# Reading the interface of a minibinder for molybdenum cofactor guanylyltransferase

The target was molybdenum cofactor guanylyltransferase from Alphaproteobacteria, possibly one domain of the full enzyme. Its site combined helices and loops, with nonpolar side chains lying among charged ones.

Target sequence: MGNQIGCVLLAGGLARRMGGGDKGLKTVQGKPIIERVLETITPQVGPLVINANGDGARFAHLGHEVVGDSVEGFVGPLAGVLAGMDHLVGQCEWILSVPTDTPFLPDDLVTRLKEPLDEGNKIVMAHSGGFDHPVVALWSMDLREELRKALIEEEMRKLKQWIKRYPHASVEWETDPLDPFFNANRPEDIAGL

The starting binder had 63 residues and three helices: QRRPMTEDERRRLRRIFERLVERARRAPPGRRERYAEEVEIFLALVMAAFTSGGEELERILRQ

Here is the predicted structure of the unmutated complex.
Amino acid sequence: MGNQIGCVLLAGGLARRMGGGDKGLKTVQGKPIIERVLETITPQVGPLVINANGDGARFAHLGHEVVGDSVEGFVGPLAGVLAGMDHLVGQCEWILSVPTDTPFLPDDLVTRLKEPLDEGNKIVMAHSGGFDHPVVALWSMDLREELRKALIEEEMRKLKQWIKRYPHASVEWETDPLDPFFNANRPEDIAGL
Amino acid sequence: QRRPMTEDERRRLRRIFERLVERARRAPPGRRERYAEEVEIFLALVMAAFTSGGEELERILRQ
């Protein structure tokens, strides 16, 4: 329990909230991108849940619990992070968020994101190619109730705006040969949520 | 759009492809299959971007 990193896979919220389909179900060489993400991430984390709104049956074959948002209504990717925190509370002290449309995620993601944790950071996000990737981040579980308050009472929606409230860091990956955080969706469709 | 790839786009594609293949060739046994699959994923993404008008191609080839 104590040293495990939990994980919430943000499966349908971003694409669904913007009127798109489930981008992680898009296939490449006959395998959905979400399955490739799971193959990379599951060895790096402990308990993992898939956050999706609507009919969770579309993800049932993946072998992980599917959980909806804890906060009523559509409120963006922070709601997915909170859903993961609520469902994994008591099982981990840190939770990793990842989107479903990042097929090149590195196999050292968690190891590297943990590096600045002993500097007092509460949130650590991935960085590459000159950009922070706040949807790929470690979050301290002790932020759970503050996040709930921000979503409900303050109507907070933007990842980077909320992250700036706390000690935080970025960890940089090289983009040679390819950006590991490249996603199948346009970055602007995701980054502002 | 159905434009041909520019010379620059072809050069960047080749560079990324060659480096992905080399990473797969040099990979330790536990990673080699995954890196080889990533070459295939990269090529599929390039082809999809090109057939859908090419707008996404710059995003994929950005280094």

All structures and binding effects here were computed, and none was checked by experiment. Each mutant was built on, and compared with, the baseline, meaning the best design so far. Residues belong to the binder unless marked as the target's.

## 1. R19I+A44F

R19, in helix 1, lay against target P177 and formed a salt bridge with target D176. A44, in helix 2, grazed target V28. Introducing R19I+A44F lowered the predicted affinity. F44 reached target G24 and V28, but I19 kept only the proline contact and the binder shifted. The lost charge pair or the added bulk may have been responsible.

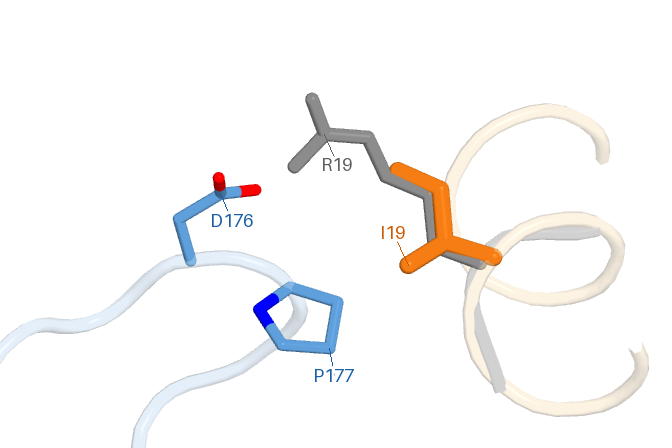
R19I near target D176 and P177, with the old binder overlaid on the new pose (old side chain gray, new orange, target residues blue). Throughout, dashed lines are the polar contacts of just the one model drawn; the discussion ignores those that don't recur across predictions.

## 2. E56L+Q63D

E56, in helix 3, paired with target R186, while the terminal Q63 brushed target T175, P177 and L178. With E56L+Q63D present, the modelled hold loosened. L56 met target F182 and D189 but gave up the salt bridge, and D63 sat near target D179, probably adding repulsion.

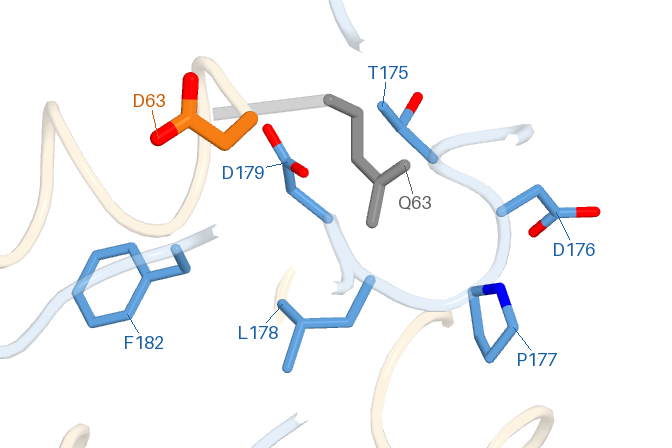
Q63D near target P177, L178 and D179.

## 3. I16L+Q63H

I16, in helix 1, and Q63 both lightly touched target P177 and L178. The I16L+Q63H changes seemed to hurt predicted binding. H63 hydrogen-bonded to the target P177 backbone, while L16 lost target L178 and R19 stopped packing against target D176. The new bond apparently did not compensate.

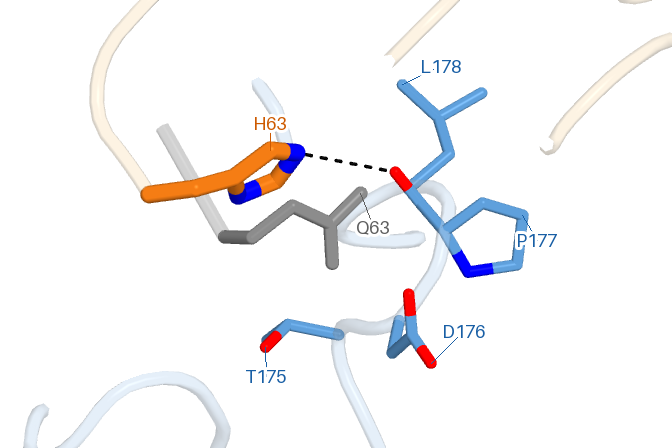
Q63H near target D176, P177 and L178.

## 4. R23K+R34N+R59E

R23 rested on target P177, and R34 paired with target D107. R59 lay against target F182 and R186 and hydrogen-bonded to target N183. In this variant, computed recognition was poorer. The binder moved, K23 and E59 found no stable partners, and N34 made a backbone hydrogen bond to target R36. Losing the arginines' reach was a plausible cause, though none could be singled out.

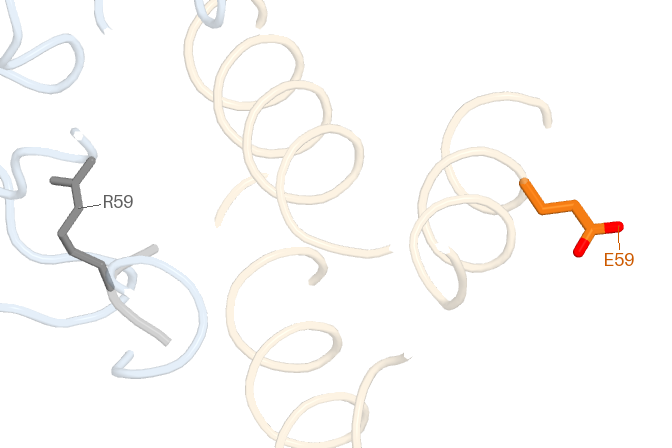
R59E, with the old binder overlaid on the new pose and no target residue near enough to draw.

## 5. R31Y+E40D

R31, in a loop, formed a salt bridge with target D107, and E40 skimmed target Q29. Introducing R31Y+E40D reduced the expected affinity. D40 still skimmed its partner. Y31 stayed against target D107 and Y35 gained a hydrogen bond to it, but neutral groups probably replaced the charge pair poorly.

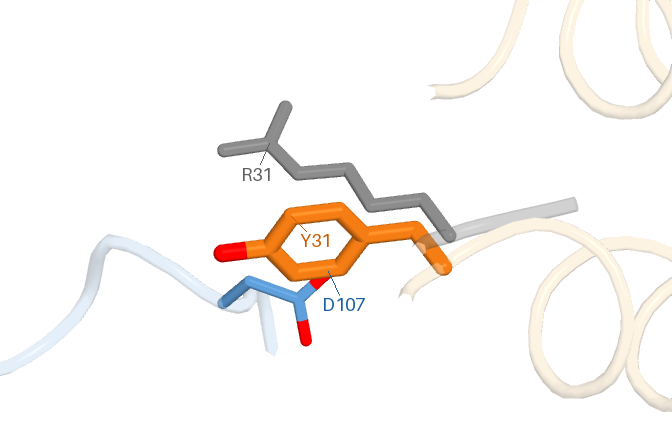
R31Y beside target D107.

## 6. E38I+L45V

E38 and L45, both in helix 2, contacted target F104, and L45 also reached target F182. With E38I+L45V in place, the predicted grip weakened. I38 kept its contact, but V45 moved to target I190 as the binder shifted. Valine may have been too short, and both β-branched replacements suit helices less well.

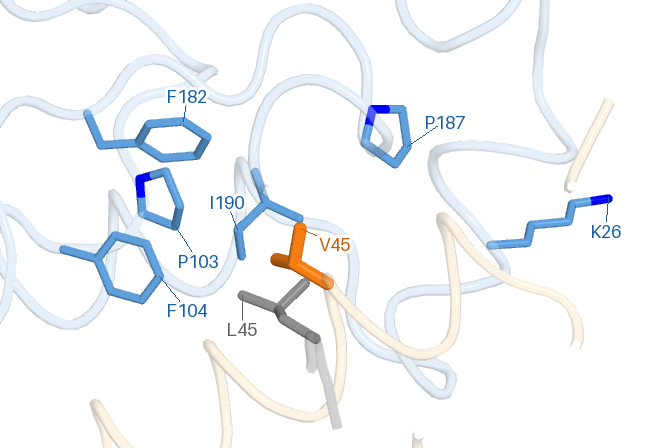
L45V among target F104, F182 and I190.

## 7. E38Y+Q63K

E38 sat against target F104, and Q63 grazed the target loop around P177. The E38Y+Q63K changes appeared to harm modelled binding. Y38 retained target F104 and added a hydrogen bond to the target L105 backbone, while K63 had no lasting contact. The pose shifted, perhaps to accommodate the ring.

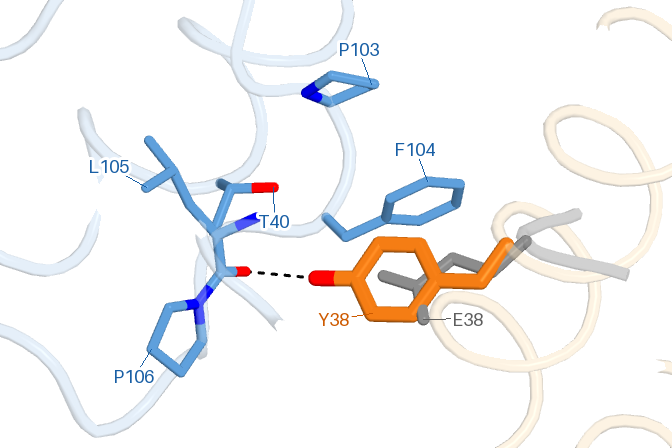
E38Y near target F104 and L105.

## 8. R34H+E37W+E56W

R34, E37 and E56 formed salt bridges with target D107, R36 and R186, respectively. In this variant, predicted recognition declined. H34 hydrogen-bonded to target R36 and T40, W37 lay on target K31 and R36, and W56 met target D189. These contacts apparently did not repay the lost charge pairs.

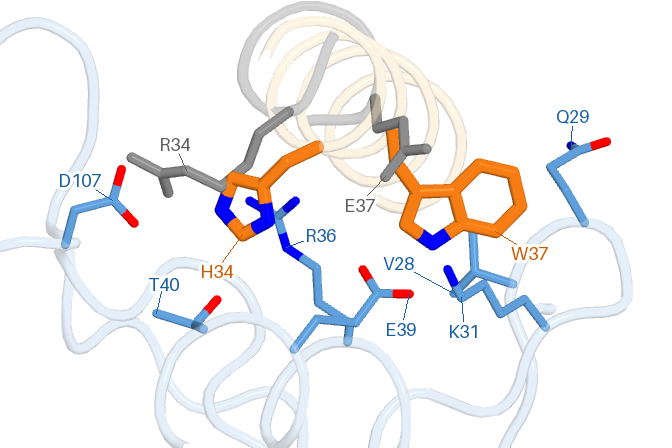
R34H+E37W near target K31, R36, T40 and D107.

## 9. F42H+L45V

F42, in helix 2, touched target L178, and L45 covered target F104 and F182. Introducing F42H+L45V sharply lowered the predicted affinity. In a shifted pose, H42 met target F104 and L178, while V45 left target F104 and contacted target V28, F182, A184 and P187. Placing a polar ring in this oily patch probably compounded the shortening at position 45.

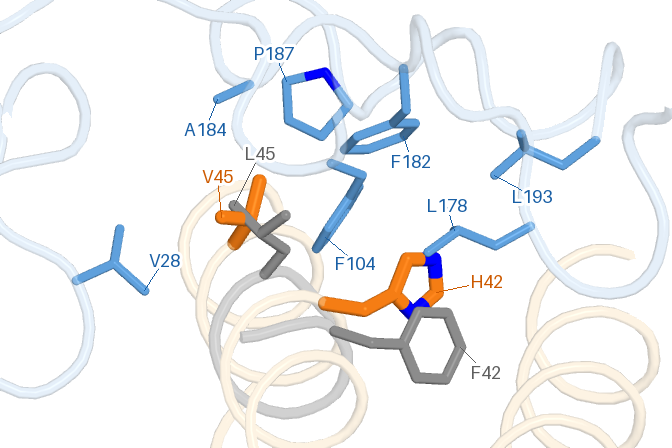
F42H+L45V among target V28, F104, L178 and F182.

## 10. E38N+I60V

E38 leaned on target F104, and I60, in helix 3, on target F182. With E38N+I60V present, the modelled hold stayed about the same, and the baseline was retained. Both smaller residues kept their partners, suggesting that neither contact needed the original length.

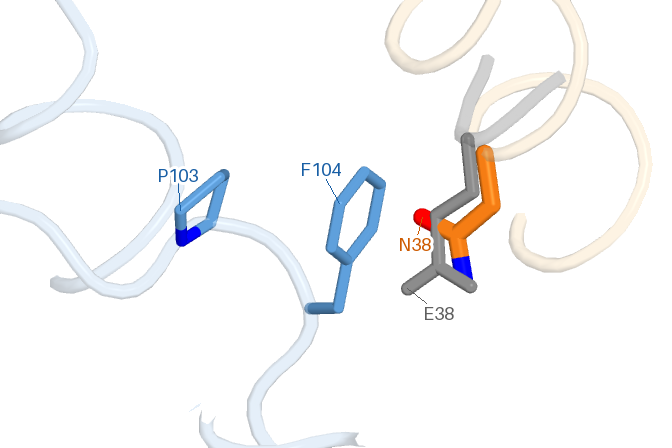
E38N beside target P103 and F104.

## 11. I16F+A44P

I16 barely reached target P177 and L178, as A44 did target V28. The I16F+A44P changes seemed to hurt predicted binding badly. F16 settled against target P177, L178 and L193, but P44 had no steady partner, the binder moved and L45 lost target F104. Proline, lacking a backbone NH, probably disturbed helix 2.

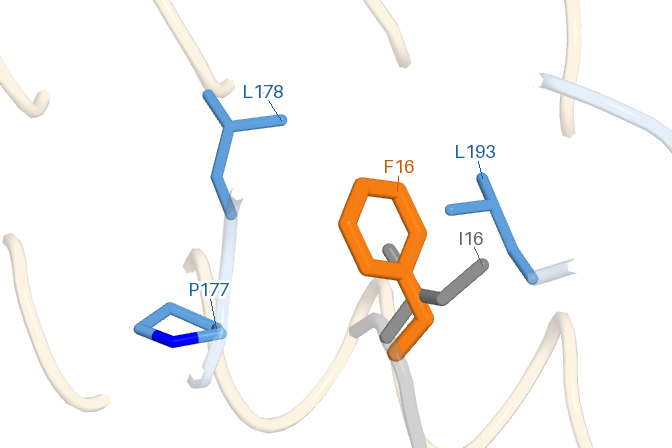
I16F near target P177, L178 and L193, with the old binder overlaid on the new pose.

## 12. E37R+E38D

E37 paired with target R36 but lay near the like-charged target E39, while E38 touched target F104. In the E37R+E38D variant, computed recognition was better, and it became the baseline. R37 paired with target E39 and lay along target R36 despite their shared charge. D38 took over the bridge to target R36 while keeping target F104. The changes likely cooperated, giving both target charges a partner.

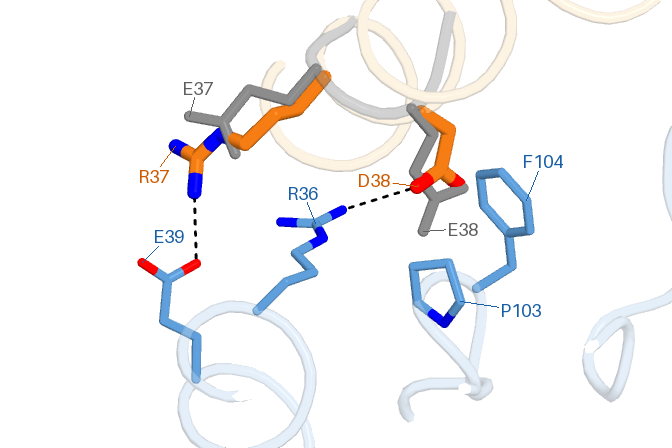
E37R+E38D near target R36, E39 and F104.

## 13. A36R+A48Q

Neither A36 nor A48, both in helix 2, had a steady target contact. Introducing A36R+A48Q raised the predicted affinity, and both were carried forward. Q48 hydrogen-bonded to the target T27 backbone, while the binder's R36 remained unpartnered. The pose shifted: E9 and R12 engaged the target's C-terminal end, and R59 released target F182 and N183. The glutamine may have anchored this arrangement, though it was not tried alone.

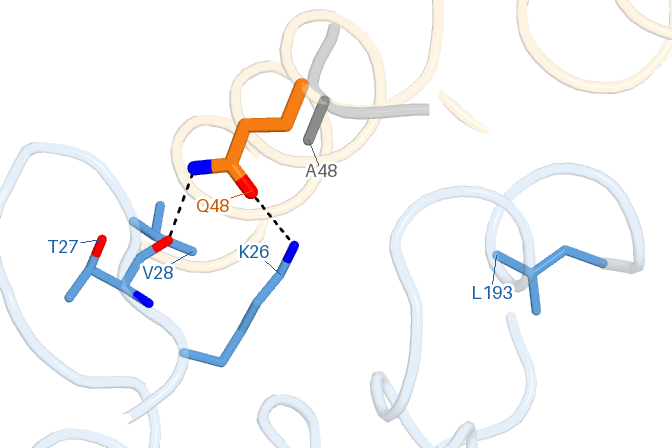
A48Q near target K26, T27 and V28.

## 14. R34H+D38N

R34 now touched target D107 and hydrogen-bonded to target R36 and L105, with its charge near target R36. D38 bridged to that same arginine. With R34H+D38N present, the predicted hold was essentially unchanged, so the baseline stood. H34 rested on target P106 and D107, and N38 kept target F104 without the bridge. Relief of repulsion may have offset the lost attraction.

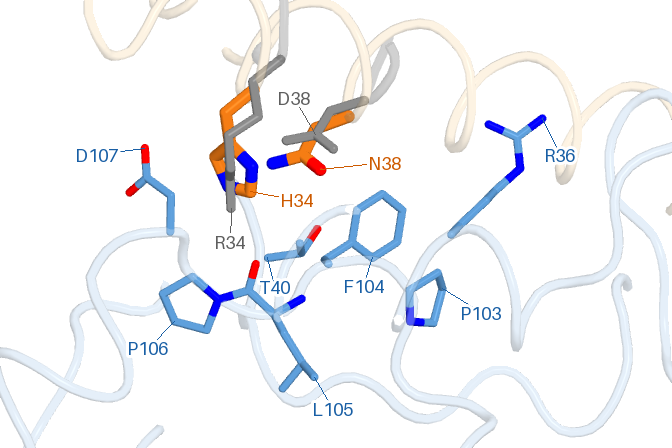
R34H+D38N near target R36, F104, P106 and D107.

## 15. F17M+D38N

F17, in helix 1, had no stable target partner, whereas D38 engaged target R36 and F104. The F17M+D38N changes appeared to weaken modelled binding. M17 made no lasting contact, N38 lost the bridge, and E9, L13 and I16 lost packing against the target. Since mutant 14 tolerated D38N, F17 may have supported helix 1, or the bridge may have mattered more with R34 present.

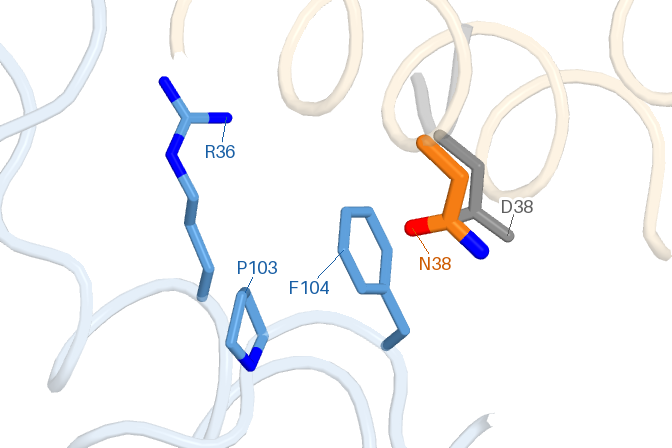
D38N near target R36, P103 and F104.

## 16. L20H+A49V

L20, in helix 1, covered target P177 and L178, and A49 touched target P187. In this variant, predicted recognition was much poorer. H20 kept the same partners and V49 added target E188 and I190, while I16 and R34 lost some contacts. The contacts hardly explained so large a drop, but burying polar histidine or crowding position 49 could have contributed.

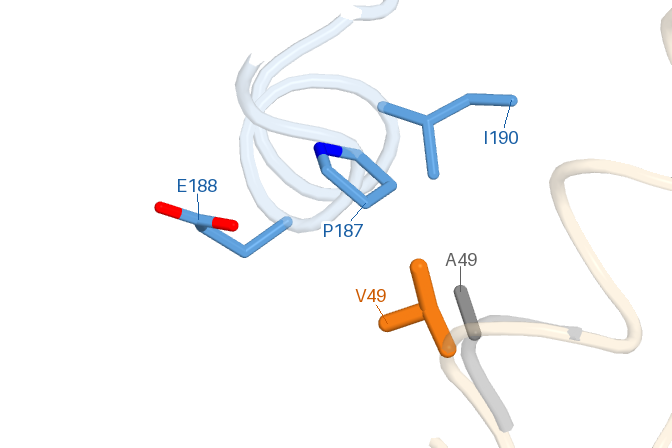
A49V beside target P187, E188 and I190.

## 17. L20M+R34H+A44G

L20 lay on target P177 and L178, R34 sat between target R36 and D107, and A44 touched target V28. Introducing L20M+R34H+A44G increased the expected affinity, making this the baseline. M20 preserved the nonpolar contacts, and G44 only grazed target V28 and Q29. H34 kept target L105 and D107, added target T40 and gained a further hydrogen bond to target R36. Replacing repulsion with bonding plausibly helped, although R34H had brought no net gain in mutants 8 and 14.

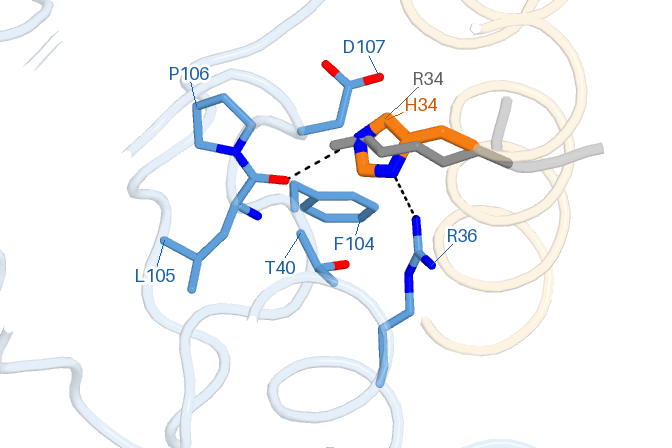
R34H among target R36, T40, L105 and D107.

## 18. L45K+F50Y

L45 nestled against target V28, F104 and I190, while F50, in a loop, brushed target I190 and A191. With L45K+F50Y present, the predicted hold loosened greatly. The binder could not be placed reliably, so no new contacts could be read. Putting a charge into the nonpolar patch was the likeliest cause.

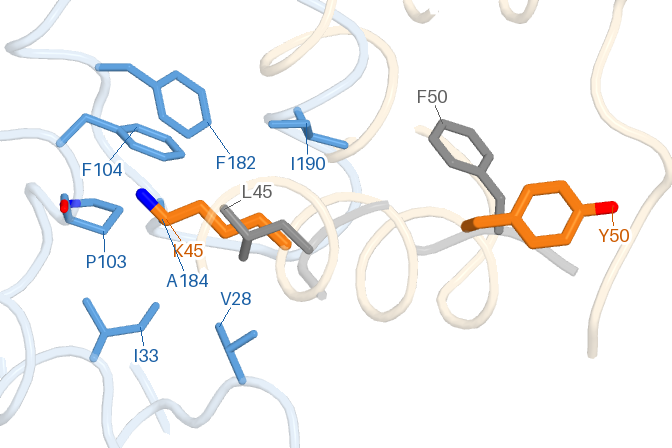
L45K+F50Y overlaid on the baseline's pose, near target V28, F104 and I190.

## What the predictions favored

The best design was mutant 17, which carried L20M+R34H+A36R+E37R+E38D+A44G+A48Q. It was predicted to bind far better than the starting binder, with a confidently modelled interface.

Final sequence: QRRPMTEDERRRLRRIFERMVERARRAPPGRREHYRRDVEIFLGLVMQAFTSGGEELERILRQ

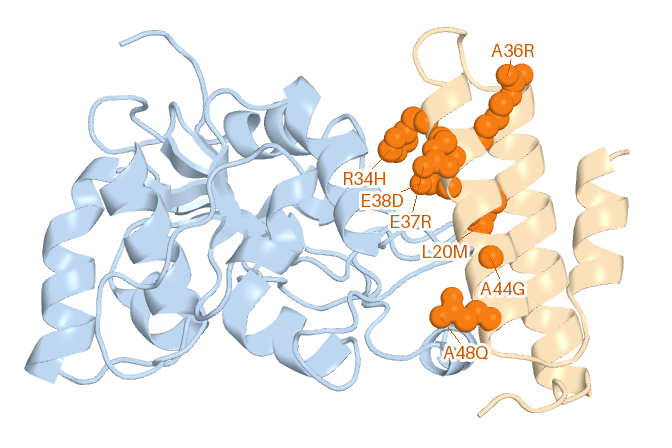
The final complex, with the target pale blue, the binder pale orange and side chains that differ from the start as orange spheres.

The predictions favored a nonpolar center on helix 2, with I41, F42 and L45 covering target F104 and its neighbors P103, V28 and I190. On helix 1, leucine or methionine at position 20 suited target P177 and L178, while L13 and I16 met target I190 and L193.

Around that center, they favored matched charges: R19 with target D176, R31 with target D107, R37 with target E39 and D38 with target R36, although asparagine was sometimes tolerated at 38. Hydrogen bonds from R12, H34 and Q48 completed the rim, and positions 44 and 49 stayed small. Because changes always came in groups, these individual preferences remained inferences.

The predictions argued against shortening or charging L45, putting histidine at 20 or 42, placing bulk or proline at 44, and trading rim salt bridges for extra packing.